Designing a minibinder for a peptidyl-prolyl cis-trans isomerase

The target is a peptidyl-prolyl cis-trans isomerase from an Alphaproteobacteria bacterium.

Target sequence: MRRRAVLLGLLFCTGAAFAADDALSPAANAAFLAANAKKPGTIIRPSGLQYRVTRAGTGKRPGGSDVVRVAYAMRLINGAVVDSTTPVLPASLLISTVSLAGLAEALPLMHEGDRWQLVIPANLAFGPKGALNGAVGPDQVLVMEVTLISTAPPQPGQAMTPSPFSLWGNGRESGATFTLRN

Starting binder sequence: EEFVNEENIEEQYAELQQVYAKAYKILQKRLGYNSPPALLKFYQIFKERIQPQIEAFIERLRGGEKLSKKEVEYEIEQLKEFLKEQLKELLKQ

All structures and outcomes here are computed predictions, with none confirmed by experiment.

Step 1. True or false: Leu40Arg + Ile58Pro would boost the predicted affinity of the starting binder, our first reference. Prediction: False; affinity goes down, and the reference stays. In the binder's second helix, Leu40 rests against target Asn133 and Ile58 against target Val88. The variant cannot be placed reliably on the target. Arginine brings charge to a packing position and proline tends to break helices, so either could be responsible.

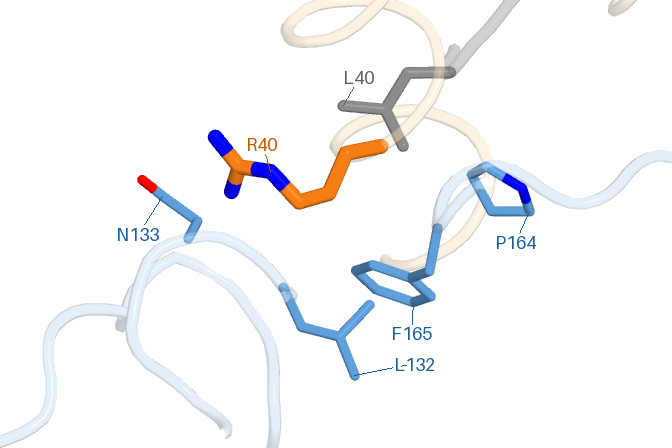
Leu40Arg, with the old side chain gray, the new one orange, and target Leu132, Asn133, Pro164 and Phe165 blue. Only one of the repeated predictions is pictured each time, with dashes for its possible hydrogen bonds; the text goes by what most predictions agree on, which may be fewer bonds.

Step 2. Assume Lys47Asn + Glu55Tyr were introduced. Is binding predicted to drop? Prediction: Yes, it drops. On the reference's second helix, Lys47 forms a salt bridge with target Asp83 and a hydrogen bond to the backbone of target Ser84, while Glu55 lies against target Thr86. No dependable complex emerges for the variant. Losing the charge pair is a plausible cause, though the bulky tyrosine may contribute.

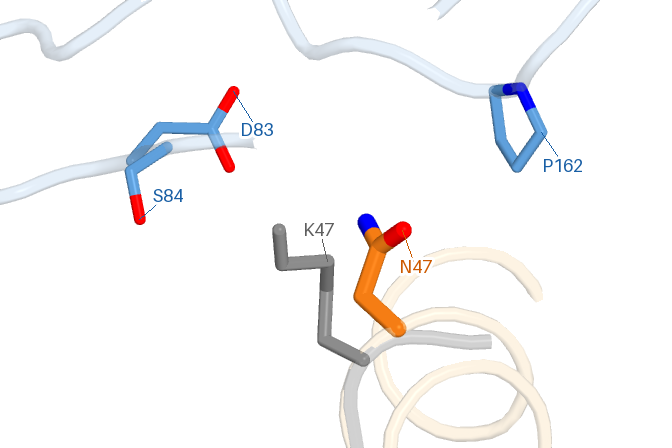
Lys47Asn, overlaid on the reference pose, with target Asp83, Ser84 and Pro162.

Step 3. Statement: Phe46Ile + Gln51Met would impair predicted recognition of the target. True? Prediction: True, recognition suffers. Midway along the binder's second helix, Phe46 contacts target Thr161 and Pro162, and Gln51 hydrogen-bonds to the backbone of target Ser84. The variant's position is uncertain. Isoleucine lacks the flat ring and methionine the hydrogen-bond donor, and either loss could matter.

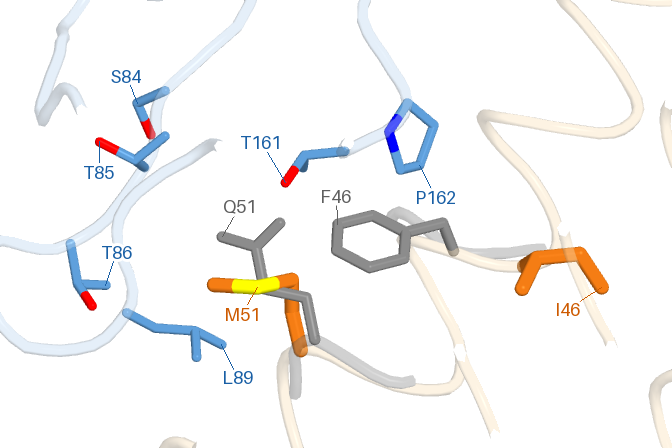
Phe46Ile + Gln51Met, overlaid on the reference pose, near target Ser84, Leu89, Thr161 and Pro162.

Step 4. True or false: Lys47Asn alone would boost predicted affinity. Prediction: False; affinity falls. This replacement is enough to leave the binder without a convincing fit. Asparagine is shorter than lysine and neutral, which suggests that reaching target Asp83 and Ser84 calls for a long, positively charged side chain.

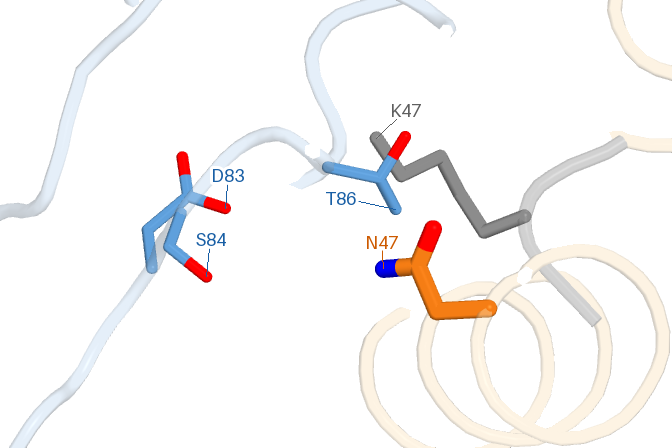
Lys47Asn beside target Asp83, Ser84 and Thr86.

Step 5. Assume Tyr24Met + Lys47Thr were introduced. Is binding predicted to drop? Prediction: Yes, it weakens. Tyr24, in the binder's first helix, only grazes target Trp168, and the variant's contacts are too uncertain to read. Threonine, like asparagine, cannot form the salt bridge to target Asp83. That is the likelier cause, although the methionine is not tested separately.

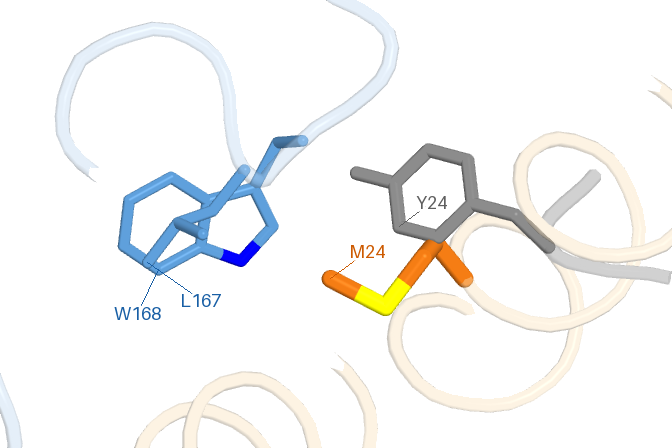
Tyr24Met near target Leu167 and Trp168.

Step 6. Statement: Glu55Ala would impair predicted recognition. True? Prediction: Not true; recognition improves greatly, and this variant becomes the reference. Where binder Glu55 meets target Thr86, Ala55 meets target Leu89. The binder shifts, bringing its Tyr13, Gln51 and Ile58 against that leucine too. A small, helix-friendly residue in place of a long, charged one probably lets both helices close around this hydrophobic loop residue.

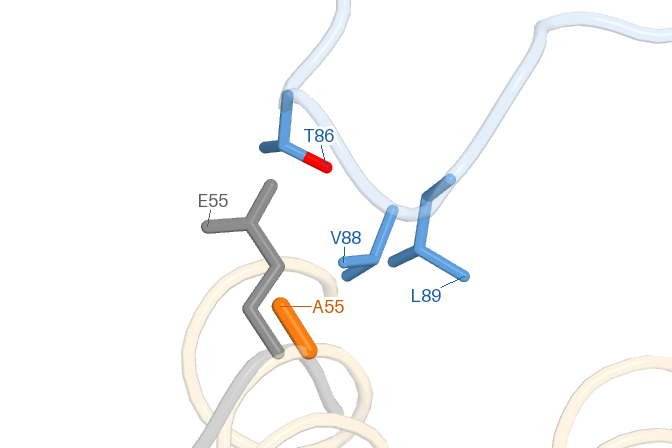
Glu55Ala with target Thr86, Val88 and Leu89, the old binder overlaid on the new pose.

Step 7. True or false: Tyr33Gly would boost predicted affinity. Prediction: False; affinity stays about level, and the replacement is not kept. Neither residue at this binder loop position has a lasting contact with the target, which may explain the tolerance. The binder moves and its Tyr24 loses contact with target Leu167, at no evident cost.

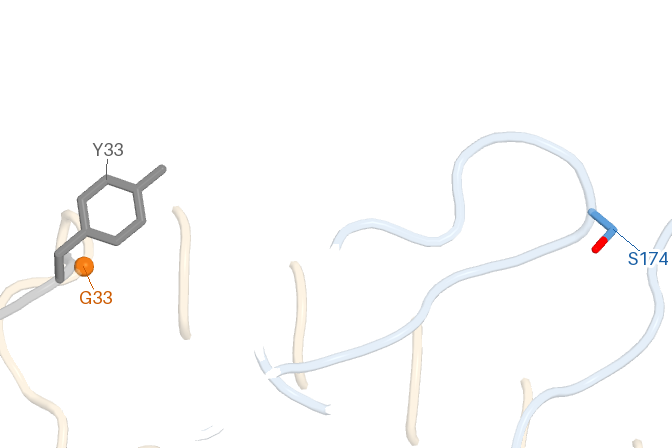
Tyr33Gly with target Ser174.

Step 8. Assume Tyr13Phe were introduced. Is binding predicted to drop? Prediction: Yes, and sharply. On the binder's first helix, Tyr13 touches target Leu89, while Phe13 touches both Val88 and Leu89. The pose changes, adding contacts such as binder Gln17 with target Leu89. However, binder Gln18 loses its hydrogen bond to the backbone of target Gly157, and binder Gln17 and Phe46 part from target Ala159 and Pro162, respectively. These losses seem to outweigh the gains, but the contacts do not show why the hydroxyl matters.

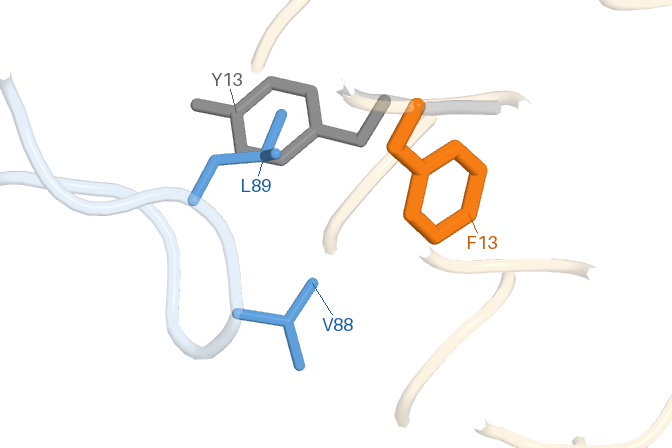
Tyr13Phe with target Val88 and Leu89, the old binder overlaid on the new pose.

Step 9. Statement: Phe46Leu would impair predicted recognition. True? Prediction: True, and severely. Binder Phe46 lies against target Thr161 and Pro162, whereas the leucine variant finds no reliable placement. Aromatic rings stack well on proline, so hydrophobicity alone is probably insufficient here.

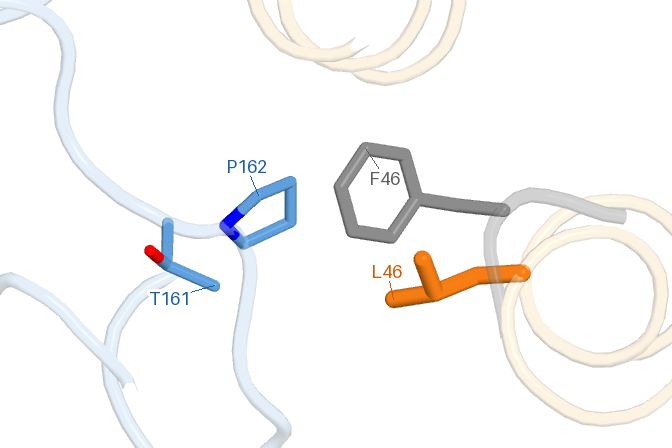
Phe46Leu beside target Thr161 and Pro162.

Step 10. True or false: Gln18Val + Ala55Leu would boost predicted affinity. Prediction: False; affinity falls steeply. How the variant sits on the target is unclear. Valine's side chain cannot reproduce the hydrogen bond from binder Gln18, in the first helix, to the backbone of target Gly157. Leucine may also crowd the spot where binder Ala55 meets target Leu89. The two effects cannot be separated.

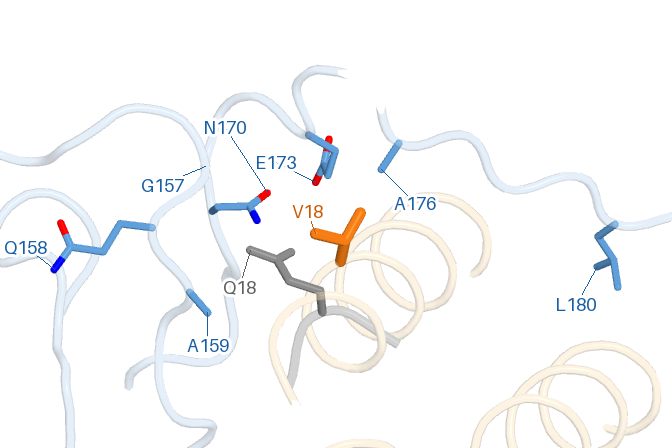
Gln18Val with target residues including Gly157, Gln158 and Ala159.

Step 11. Assume Gln28Met + Tyr33Trp were introduced. Is binding predicted to drop? Prediction: No, it stays roughly level, and the reference is unchanged. Gln28, in the binder's first helix, brushes target Ser174, while Met28 has no stable partner. Binder Trp33 reaches target Ala176 and Thr177, which the tyrosine does not. Added contact evidently need not bring a net gain.

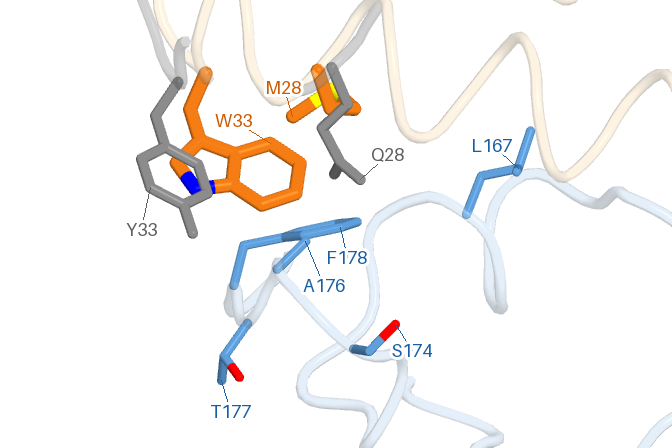
Gln28Met + Tyr33Trp near target Ser174, Ala176 and Thr177.

Step 12. Statement: Tyr24Phe + Leu40Trp would impair predicted recognition. True? Prediction: Not true; recognition improves, and both replacements join the reference. Binder Phe24 keeps the tyrosine's contact with target Leu167 and adds Trp168. Binder Trp40 meets target Leu132, Asn133 and Trp168, as the leucine does. Binder Pro37 and Tyr43 gain packing against target Asn133 and Asp83, respectively, while binder Gln17 leaves target Ala159. The broad tryptophan may fill the space between target loops better, but neither replacement can be credited alone.

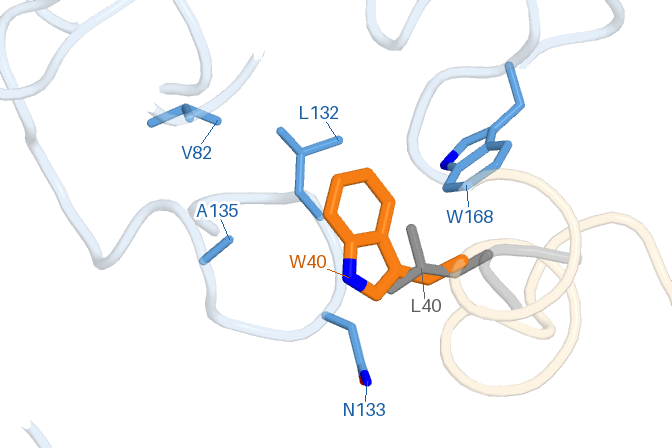
Leu40Trp among target Val82, Leu132, Asn133, Ala135 and Trp168.

Step 13. True or false: Phe24Leu would boost predicted affinity. Prediction: False; affinity is about the same, so the binder keeps Phe24. Leucine trades target Leu167 and Trp168 for Phe178. As the pose shifts, binder Gln51 moves from target Leu89 to Thr86, and binder Pro37 leaves target Asn133. Position 24 appears not to require a ring in this design.

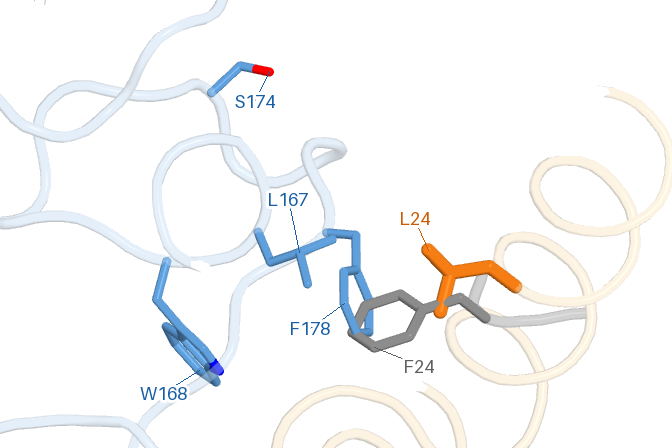
Phe24Leu with target Leu167, Trp168, Ser174 and Phe178.

Step 14. Assume Pro37Gly + Phe46Val were introduced. Is binding predicted to drop? Prediction: Yes, by a wide margin. Early in the binder's second helix, Gly37 exchanges proline's packing against target Asn133 for a backbone hydrogen bond to it, while Val46 loses the ring's contact with target Pro162. The binder shifts to engage target Arg69, Val88 and Pro90, and its Gln17 and Gln18 lose their hydrogen bonds to target Thr161 and Gly157. Step 9 makes the missing ring a likely cause, though glycine's flexibility could add to it.

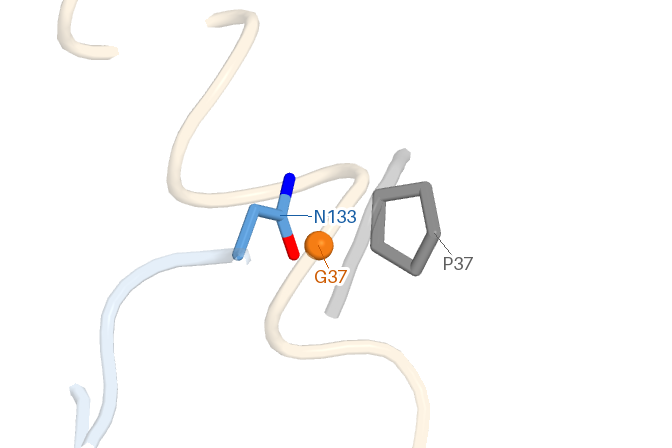
Pro37Gly beside target Asn133.

Step 15. Statement: Gln28Lys + Pro36Glu would impair predicted recognition. True? Prediction: Not true; recognition improves, and both are kept. At the start of the binder's second helix, Pro36 hardly reaches target Asn133. Glu36 lies against it and hydrogen-bonds to target Trp168 and the backbone of target Leu132 and Asn133. Binder Trp40 also gains contact with target Ala135. Binder position 28 remains marginal, skimming target Trp168 and Arg172 before and Leu167 and Trp168 after. The new hydrogen bonds offer a plausible explanation, but the gain belongs to the pair.

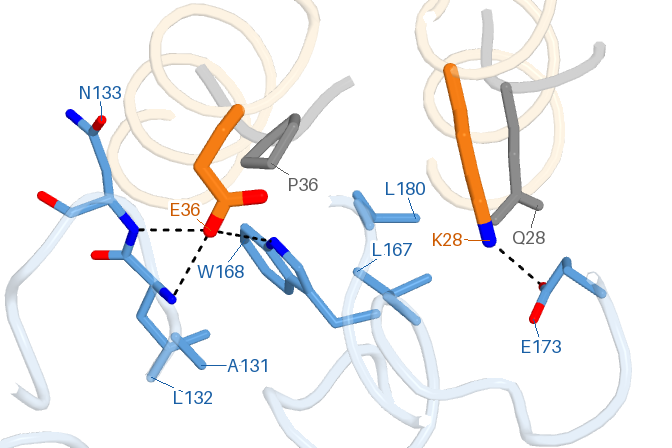
Gln28Lys + Pro36Glu near target Leu132, Asn133, Leu167 and Trp168.

The best design carries Tyr24Phe + Gln28Lys + Pro36Glu + Leu40Trp + Glu55Ala. It is predicted to bind far better than the start, with a confidently modelled interface.

Final sequence: EEFVNEENIEEQYAELQQVYAKAFKILKKRLGYNSEPALWKFYQIFKERIQPQIAAFIERLRGGEKLSKKEVEYEIEQLKEFLKEQLKELLKQ

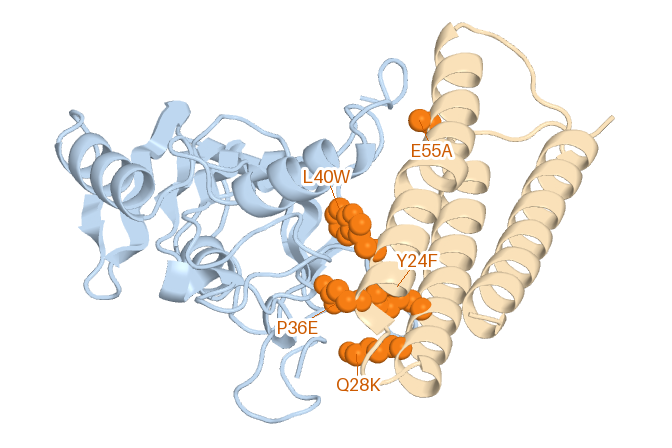
The final complex, with the target pale blue, the binder pale orange, and side chains that differ from the start as orange spheres.

What does this target want from a binder? The predictions favor a close fit around target Leu89, made by binder Tyr13, Gln51 and Ile54 and apparently helped by a small alanine at binder position 55. They favor the ring of binder Phe46 on target Pro162, which binder Tyr20 and Tyr43 also contact, and the long, positive binder Lys47 opposite target Asp83. Binder Gln17 and Gln18 supply hydrogen bonds to target Thr161 and Gly157. Near target Leu132, Asn133 and Trp168, paired replacements point to a large aromatic at binder position 40 and a hydrogen-bond acceptor at 36.

The predictions argue against giving the binder an aliphatic residue at 46, a short neutral one at 47, or phenylalanine at 13. Arginine at 40, bulk at 55 and proline at 58 are suspect, though each is seen only in combination. Binder positions 24 and 33 appear more forgiving.